# Residue by residue: a minibinder against a cupin domain-containing protein

The target is a cupin domain-containing protein from *Pelagibacterium* sp. YIM 151497.

Target sequence: MALAHVEPGASRNLLHEPQTAKSTALVKTDAFEAINLVVPQGRIIAPHDVEGPITLYCIKGRVALVLEEKEVEMQTGDWLHLEGGITHGLRGVEEARLILTIIYVQG

Starting binder sequence: PLHRIRIIRIDEDGNEELVKEFTQDLPDNVVLLLFTDPDGNAILAELDPNFKLSPGEEIVVETTYGEEDYKVIITRLN

Predicted complex (target, then binder):
């Protein structure tokens, strides 16, 4: 069940929202899309890729970011970016929440 | 185990279009499949905490993005 997207200029506290027990889309604009990812301990977001670059921000918990050649651990406060087309997955080391931002590229 | 994933977009008239198909090794503890359709929409298929398929078995995960509905068909191959 999709939740309503966040309106421009409206703040949401993603740490205090109990309805965010599942991963949900936050917003899609012409330029980007943002998703609130929920990764329970021991569970996996399957490896995937998207055409444009992404950022990942771990707002709570701890995950392993799984890349083709290595894993990168992220905990609360950690942020990183990946170039477009880089396959990545996530495994919950502790229950975690992340913001995935996907930047659209125009062909 | 290896799974086939088919993403089907359903228009307002109920017409179905296969928009993506691939295979992927999915362990039993997967909670989410995330992929993009041809328009760049990030489609989220949430899996049951007890998600387990026997070989040949499949499930259908229904999800929505904007005004479009999607079926994500996941078939275990081996």
């Amino acid at each position: 069940m999709a939740l309503a997207h966040v309106e421009p200029g409206a703040s949401r506290n993603l740490l205090h929202e109990p309805q965010t027990a599942k991963s949900t889309a936050l917003v899609k604009t012409d330029a980007f899309e943002a998703i609130n990812l929920v990764v329970p301990q021991g569970r996996i977001i399957a490896p995937h890729d998207v055409e444009g670059p992404i950022t990942l921000y771990c707002i709570k918990g701890r995950v392993a970011l799984v890349l083709e050649e290595k894993e990168v651990e992220m905990q609360t406060g950690d942020w990183l970016h990946l170039e477009g087309g880089i396959t990545h997955g996530l495994r919950g080391v502790e229950e975690a929440r992340l913001i995935l931002t996907i930047i659209y590229v125009q062909g | 185990p290896l799974h086939r994933i088919r993403i089907i977009r359903i228009d307002e008239d109920g017409n179905e279009e296969l928009v993506k198909e691939f295979t992927q090794d999915l362990p039993d503890n997967v909670v989410l499949l995330l992929f993009t359709d041809p328009d760049g929409n990030a489609i989220l298929a949430e899996l049951d905490p007890n998600f387990k398929l026997s070989p040949g078995e499949e499930i259908v995960v229904e999800t929505t993005y904007g005004e479009e509905d999607y079926k994500v068909i996941i078939t275990r191959l081996n």

Every structure and every binding outcome below was computed from predicted interfaces, and none of it has been measured in a lab.

## 1. D25E and L32Q

This variant combined two replacements in neighboring binder strands. D25, in strand 2, had no lasting contact with the target. L32, in strand 3, packed against the target's S23 and I45, and its backbone paired with the backbone of A46.

The variant was predicted to bind far worse than the starting design, which remained the running best. The model no longer placed the binder with any confidence, so there were no new contacts to read. One possible reason is that glutamine put a polar group where a greasy side chain had packed on I45, but D25E changed at the same time and the two can't be separated.

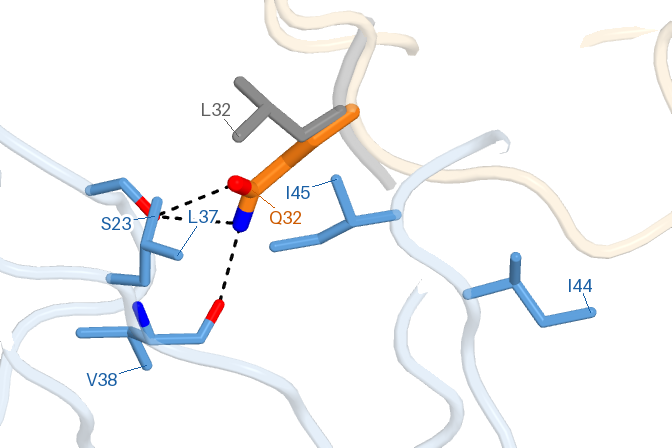
Close-up of L32Q with the target's S23, L37, V38, I44 and I45; the old side chain is gray, the new one orange and the target's residues blue. Dashes in these pictures mark polar contacts in a single prediction; the text counts only contacts that most of the models share.

## 2. L26I, N29K and L32I

Here L26, in a binder loop, only grazed the target's A46. N29, in the same loop, did much more: its side chain hydrogen-bonded to the backbone of G42, it packed on R43 and I44, and its backbone bonded to R43 and I44. L32 had the contacts described above.

The prediction put this variant far behind the running best, which stayed unchanged. Again the binder had no reliable placement. The likeliest problem is N29K, since lysine brings a positive charge up to the target's R43, though neither leucine replacement can be cleared.

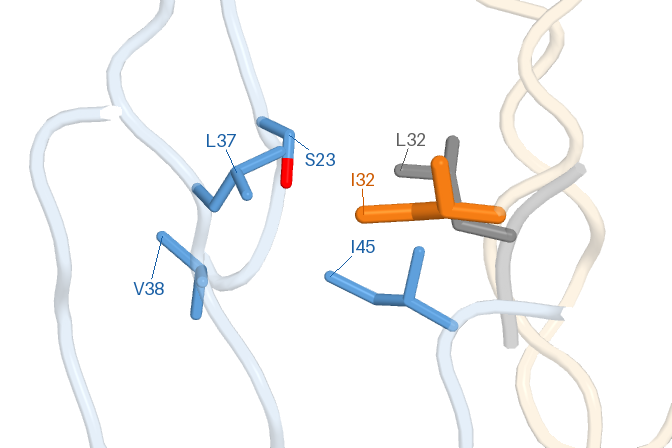
Close-up of L32I with the target's S23, L37, V38 and I45.

## 3. V31A and G66D

V31 sat in the loop leading into strand 3, packed on the target's P40 and R43, with its backbone paired to I44. G66, in a loop near the end of the chain, had no lasting contact.

This variant was predicted to strengthen binding and became the running best, carrying A31 and D66. A31 kept all the contacts of V31 despite its smaller side chain. D66 hydrogen-bonded to the target's H5 and packed on H5 and A25. Elsewhere, P27 now packed on I44 and N41 bonded to Y104, while N29 lost its backbone bond to R43. The new polar contact with H5 is a plausible source of the gain, but the two replacements were not tested apart.

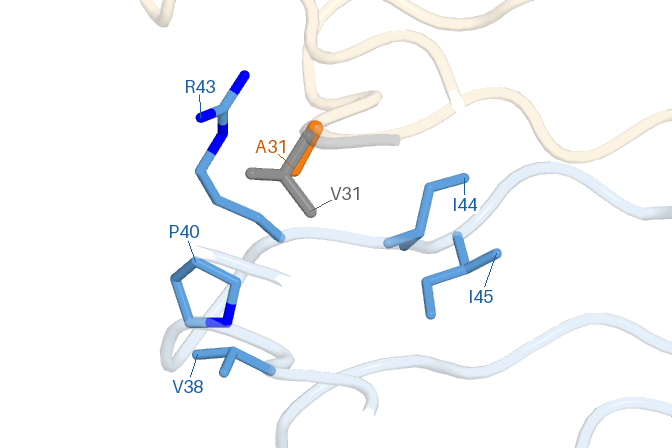
Close-up of V31A with the target's V38, P40, R43, I44 and I45.

## 4. L34E

L34 was in the middle of binder strand 3, where its side chain packed on the target's H48. This single replacement swapped it for glutamate.

The variant ranked far lower in the prediction, and the running best kept L34. No dependable pose came back, so the contacts can't show what went wrong. A reasonable inference is that a negative charge is poorly suited to a spot where a greasy side chain had been packing.

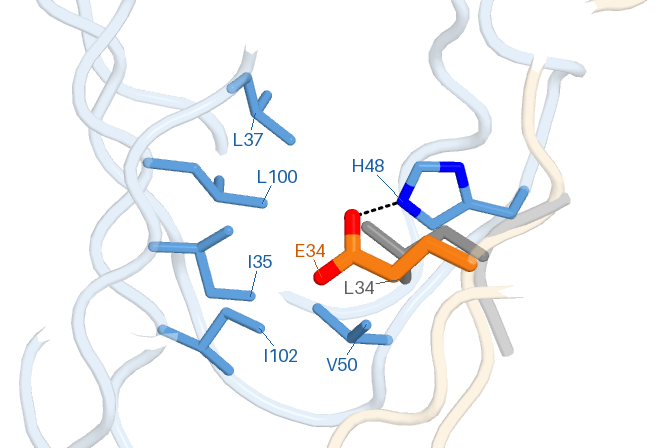
Close-up of L34E with the target's I35, L37, H48, V50, L100 and I102.

## 5. L34A and L44W

Position 34 was tried again, this time with a small side chain, along with a large one at position 44. L34 packed on the target's H48, and L44, in strand 4, packed on I35.

The variant came out behind the running best in the prediction and was set aside. A34 still touched H48, and W44 reached S23, T24 and A25 as well as I35. In exchange, T36 lost its packing on V50, and N41 lost its hydrogen bond to Y104. The bulk of tryptophan may have pushed neighboring parts of the interface out of place, although the smaller A34 could also have contributed.

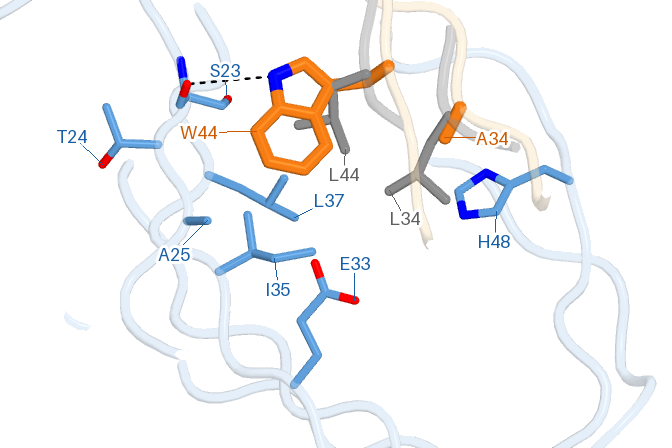
Close-up of L44W and L34A with the target's S23, T24, A25, E33, I35, L37 and H48.

## 6. L26K

L26, which only brushed the target's A46 from its loop, was replaced on its own by lysine.

This was predicted to diminish binding, so L26 stayed in the running best. K26 made no lasting contact, and the effects spread along the binder: P27 and V30 both lost their packing on the target's I44, and the backbone of D48 lost its hydrogen bond to R43. Exchanging a greasy side chain for a charged one may have unsettled this loop, even though L26 itself contributed little direct contact.

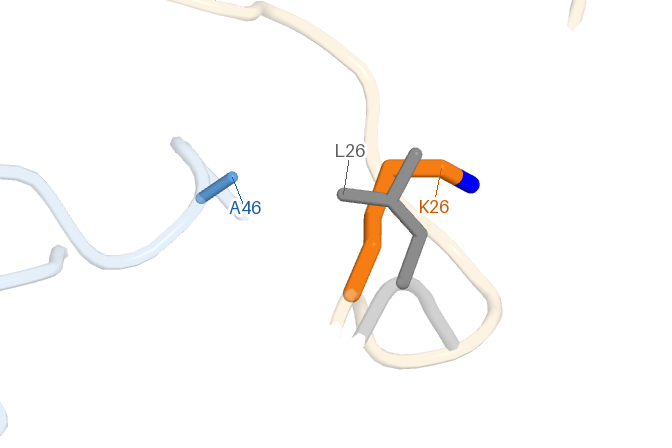
Close-up of L26K with the target's A46.

## 7. V30T and L47Y

Both replacements fell in binder loops that meet the target's R43. V30 hydrogen-bonded to R43 through its backbone and packed its side chain on I44. L47 also made a backbone hydrogen bond to R43.

Predicted binding was much weaker, and the running best was unchanged. T30 packed on A46 instead of I44, and Y47 had no lasting contact. The backbone bonds from positions 30, 47 and 48 to R43 all disappeared, as did the packing of A31 on P40. That loosened hold on R43 probably explains much of the drop, but the variant doesn't show which replacement caused it.

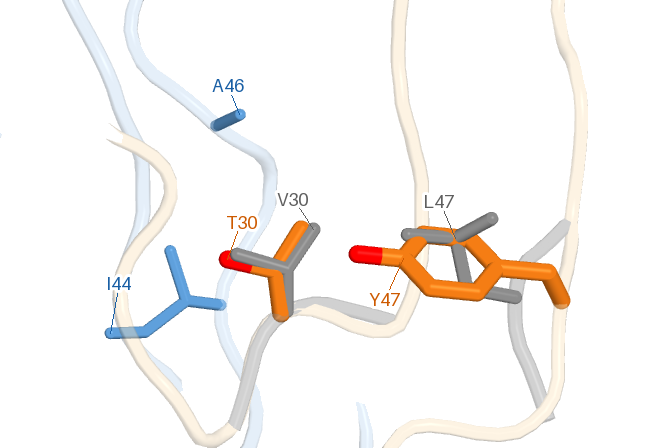
Close-up of V30T and L47Y with the target's I44 and A46.

## 8. G40N, N41D and D66S

Three positions changed here. G40, in strand 4, barely met the target's E33 and Y104. Its neighbor N41 hydrogen-bonded to K28 and Y104 and packed on K28. D66 hydrogen-bonded to H5 and packed on H5 and A25.

The variant was predicted to bind worse, so the running best kept G40, N41 and D66. N40 gained a backbone bond to the target's K28, but S66 lost the contacts D66 had made, and D41 ended up close to E33. Two negative charges near each other should repel, which offers a likely reason, though the loss of D66 may matter just as much.

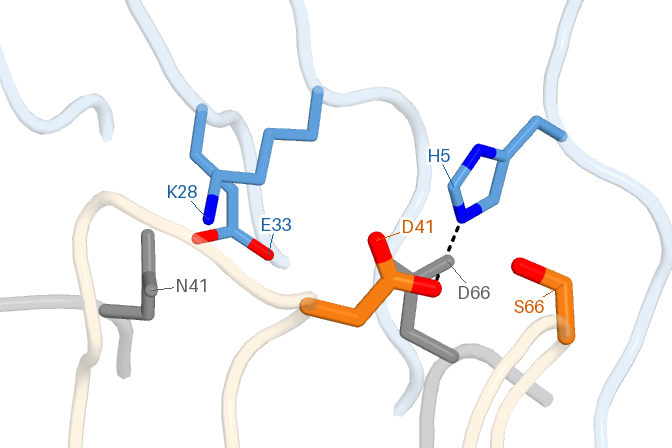
Close-up of N41D and D66S with the target's H5, K28 and E33, with the old binder laid onto the new pose.

## 9. N41R

N41 was then changed alone, to arginine. In the running best it still hydrogen-bonded to the target's K28 and Y104 and packed on K28.

The prediction placed this variant ahead, and R41 was carried into the running best. R41 kept a hydrogen bond to Y104 and now packed on it as well, while its own contacts with K28 were gone. D66, meanwhile, began to pack on K28. The longer side chain probably helped by covering more of the tyrosine. Since nothing else changed, the predicted gain belongs to this replacement.

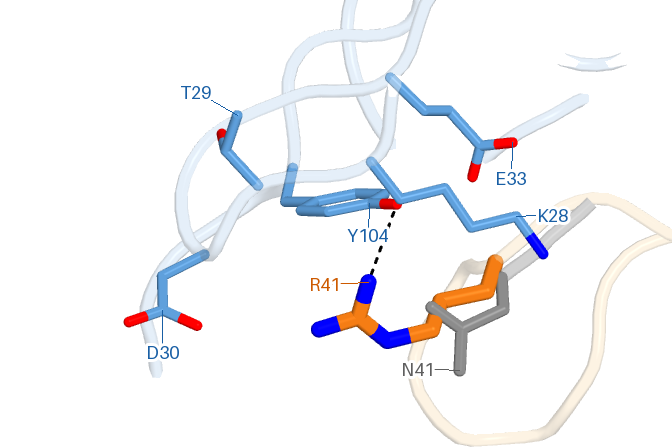
Close-up of N41R with the target's K28, T29, D30, E33 and Y104.

## 10. P49E

P49 sat in the loop after strand 4 and packed on the target's R43. It was replaced by glutamate, with no other change.

The predicted binding was about level with the running best, which therefore kept P49. E49 only skimmed R43, so some packing was lost. Its negative charge is opposite to that of R43, which might have made up for the lost contact.

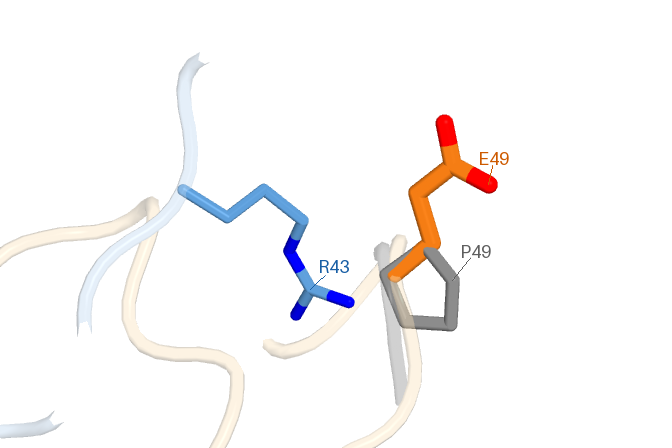
Close-up of P49E with the target's R43.

## 11. Y65W

Y65, in the binder's strand 5, packed on the target's T24 and A25. This variant replaced it with tryptophan, another aromatic residue.

Again there was no real difference in the prediction, and Y65 stayed in the running best. W65 touched S23 and I35 in addition to T24 and A25, yet the wider contact brought no predicted benefit. Tyrosine's ring may already be large enough for this patch.

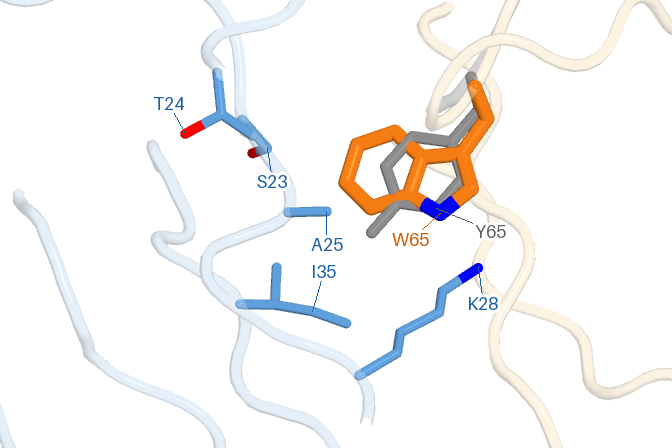
Close-up of Y65W with the target's S23, T24, A25, K28 and I35.

## 12. V30L, E46H and D66S

V30 held the target's R43 through its backbone and packed on I44. E46, in strand 4, packed on K22 and hydrogen-bonded to the backbone of S23. D66 bonded to H5, packed on H5, A25 and K28, and formed a salt bridge with K28.

This combination was predicted to weaken binding severely, and the running best stood. L30 kept its predecessor's contacts and added A46, and H46 still reached K22 and S23. S66, however, barely touched K28 and lost the salt bridge. Removing negative charge opposite the target's lysines is a likely cause, but V30L can't be ruled out.

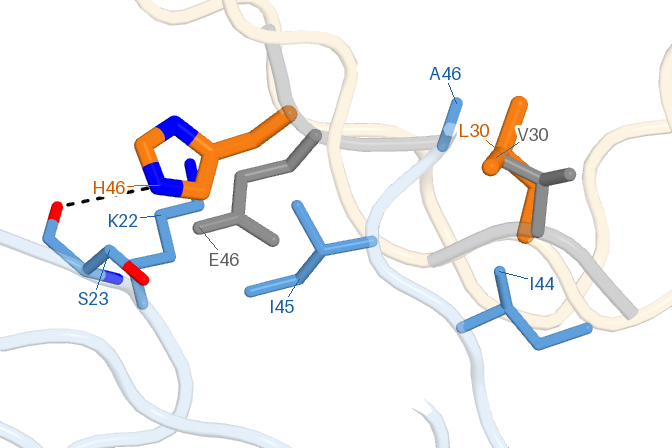
Close-up of V30L and E46H with the target's K22, S23, I44, I45 and A46.

## 13. L32K, A42V and E67T

L32 paired its backbone with the target's I44 and A46 and packed on I45. A42, in strand 4, hydrogen-bonded to E33 through its backbone. E67 had no lasting contact.

The variant ranked lower than the running best and was dropped. Several contacts were in fact gained: K32 hydrogen-bonded to S23 and to the backbones of A21 and V38, and V42 packed on E33 and I35. Against that, R41 lost its bond to Y104, L44 its packing on I35, and L47 its backbone bond to R43. Those losses may have outweighed the gains, and no single replacement can be blamed.

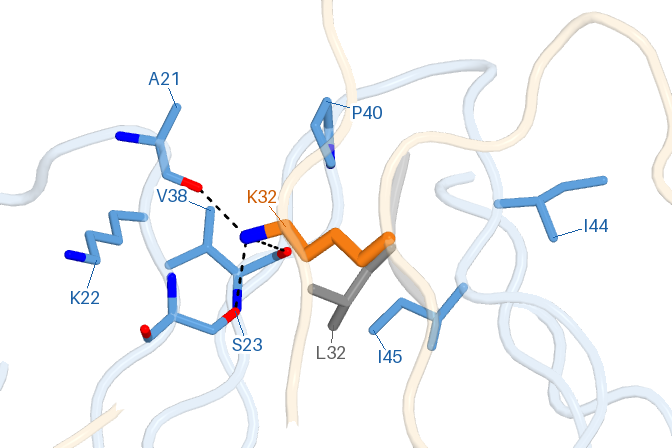
Close-up of L32K with the target's A21, K22, S23, V38, P40, I44 and I45.

## 14. L44I and P55K

L44 packed on the target's I35 from strand 4. P55, in a loop, had no lasting contact with the target. The replacements were isoleucine and lysine.

Binding was predicted to be weaker, so L44 and P55 remained. I44 still packed on I35, and K55 touched nothing, just like P55. The contacts don't explain this result.

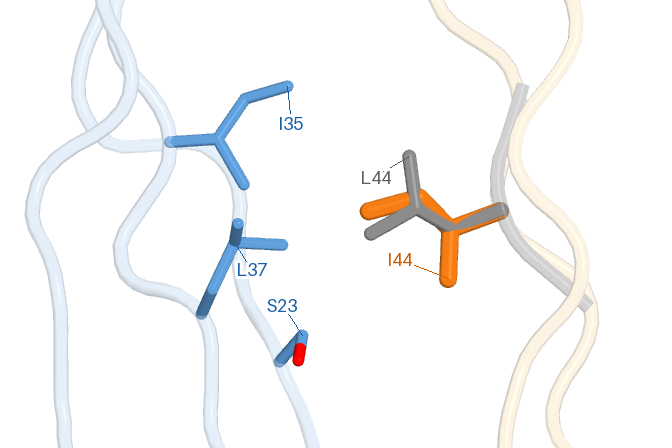
Close-up of L44I with the target's S23, I35 and L37.

## 15. V30P and Y65L

This variant returned to two positions already tried. V30 bonded to the target's R43 through its backbone and packed on I44, while Y65 packed on T24 and A25.

It was predicted to bind far worse, leaving the running best as it was. P30 kept the contacts of V30, but L65 moved to K28. N29, next to the new proline, lost its side-chain bond to the backbone of G42 and its backbone pairing with I44, and picked up bonds to R43 instead. The disturbance at N29 is a plausible cause, though the loss of the aromatic ring at 65 may have added to it.

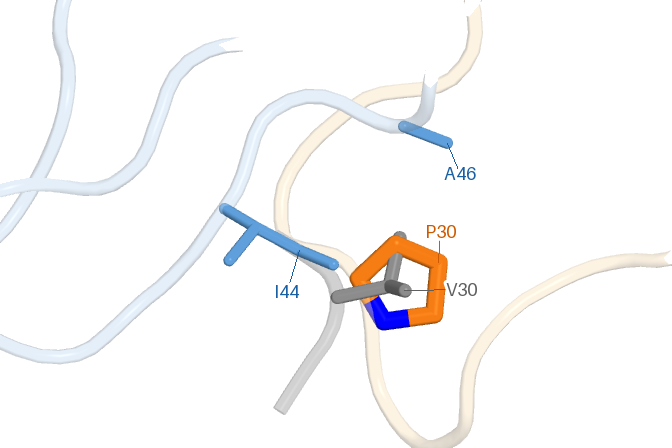
Close-up of V30P with the target's I44 and A46.

## 16. F22R and L32Q

F22, in strand 2, made no lasting contact. L32 paired with the backbones of the target's I44 and A46 and packed on I45. Glutamine had already been tried at 32, but with D25E and in the starting design.

This time the variant was predicted to bind better, and R22 and Q32 entered the running best. Q32 kept the contacts of L32 and added hydrogen bonds to S23 and the backbone of V38, while R22 lightly touched P47 and H48. Glutamine's polar end suits S23, which may account for part of the gain. How much came from R22 is unknown.

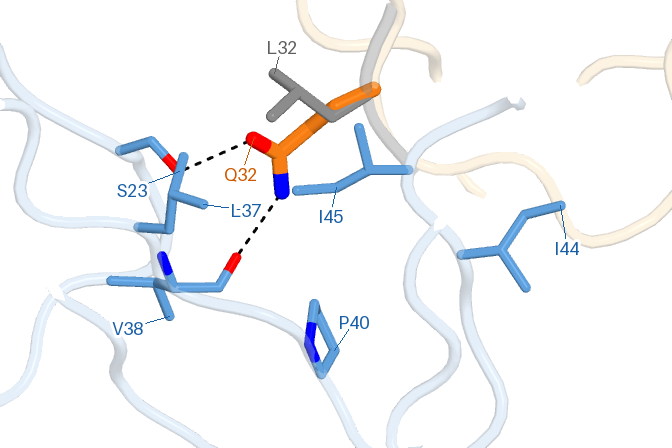
Close-up of L32Q with the target's S23, L37, V38, P40, I44 and I45.

## 17. R22N and E46N

R22 had its light contact with the target's P47 and H48, and E46 packed on K22. Both became asparagine.

The result was a large predicted loss, and the running best kept R22 and E46. N46 still packed on K22, but N22 had no lasting contact. Asparagine has no charge to set against the lysine, which fits the drop, as does the missing arginine.

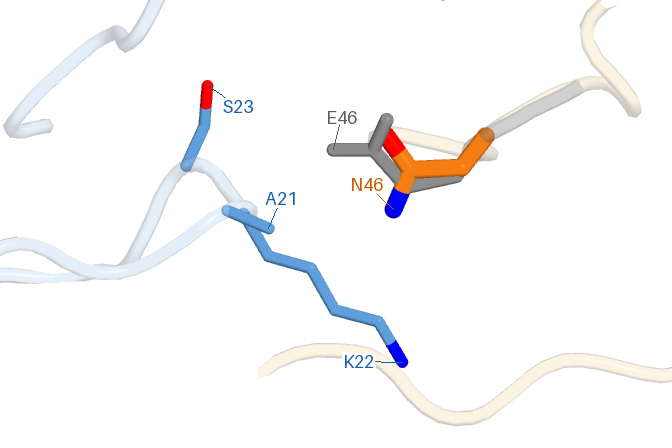
Close-up of E46N with the target's A21, K22 and S23.

## 18. Q32L, R41V and P49E

Q32 bonded to the target's S23 and the backbone of V38, in addition to its backbone pairing and its packing on I45. R41 packed on Y104, and P49 barely met R43. This variant restored leucine at 32, put valine at 41 and brought back glutamate at 49.

It was predicted to bind better than the running best and replaced it. L32 gave up the side-chain hydrogen bonds but kept the rest. V41 packed on both K28 and Y104, and E49 still barely touched R43. The backbones of L47 and D48 now bonded to R43. A greasy valine against the tyrosine ring may have helped, but the three replacements were never separated in this background.

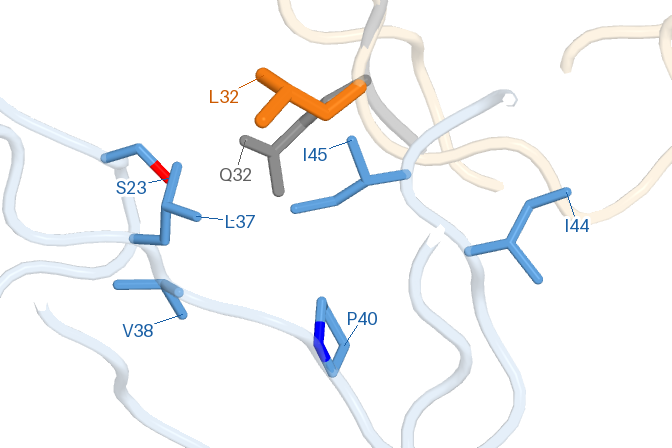
Close-up of Q32L with the target's S23, L37, V38, P40, I44 and I45.

## 19. N29V and D66T

N29 hydrogen-bonded to the backbone of the target's G42, packed on R43 and paired its backbone with I44. D66 bonded to H5, packed on H5 and A25, and formed a salt bridge with K28.

The variant was predicted to bind far worse, so N29 and D66 stayed. V29 kept the backbone pairing and packed on I44, but it lost the bond to G42. T66 still packed on H5 and K28, without the hydrogen bond or the salt bridge. Neither new side chain could replace the polar contacts of the old one, and the two losses can't be weighed separately.

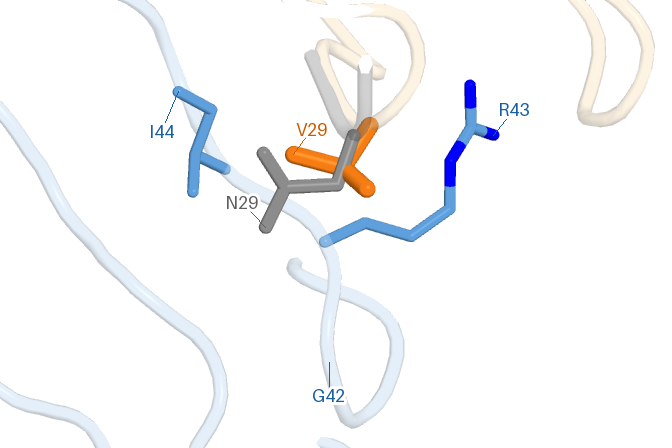
Close-up of N29V with the target's G42, R43 and I44.

## The final design

The overall best was the variant from trial 18. It differs from the starting design by F22R, V31A, N41V, P49E and G66D, and is predicted to bind far better.

Final binder sequence: PLHRIRIIRIDEDGNEELVKERTQDLPDNVALLLFTDPDGVAILAELDENFKLSPGEEIVVETTYDEEDYKVIITRLN

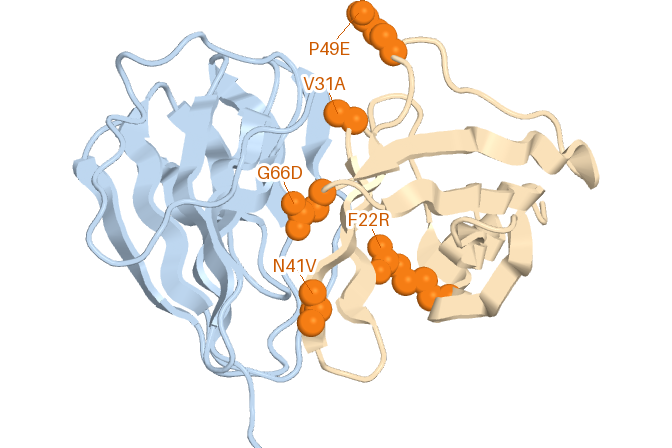
The whole final complex, with the target in pale blue, the binder in pale orange and the side chains that differ from the start as orange spheres.

## What this target wants from a binder

The predictions favor a binder that lays its loop at 29 to 31 and the start of strand 3 along the target's I44 to A46. Position 29 should stay asparagine, whose side chain reaches the backbone of G42; lysine and valine both came with large predicted losses, though always alongside other changes. Valine is the safest choice at 30, since threonine, leucine and proline all appeared in variants that fell far behind. Alanine is enough at 31.

Leucine is favored at 34, against H48, where glutamate alone was very costly. Leucine also looks best at 44, against I35, although its two alternatives were only tested in company. Position 32 accepts leucine or glutamine, depending on the rest of the design. A greasy residue is preferred at 26 even though it touches little, because lysine alone did harm there.

The target's lysines call for negative charge: glutamate at 46 near K22, and aspartate at 66 near K28 and H5. Every variant that gave up either one was predicted to bind worse, though never in isolation. Position 41 needs a side chain that covers Y104. Arginine improved on asparagine by itself, and valine later served well as part of a group. Aspartate is best avoided there, so close to the target's E33.

An aromatic residue suits position 65, with tyrosine and tryptophan about equal. Position 49 seems to matter little. Arginine at 22 arrived with one gain and left with one loss, so it is worth keeping, but its own share remains unproven.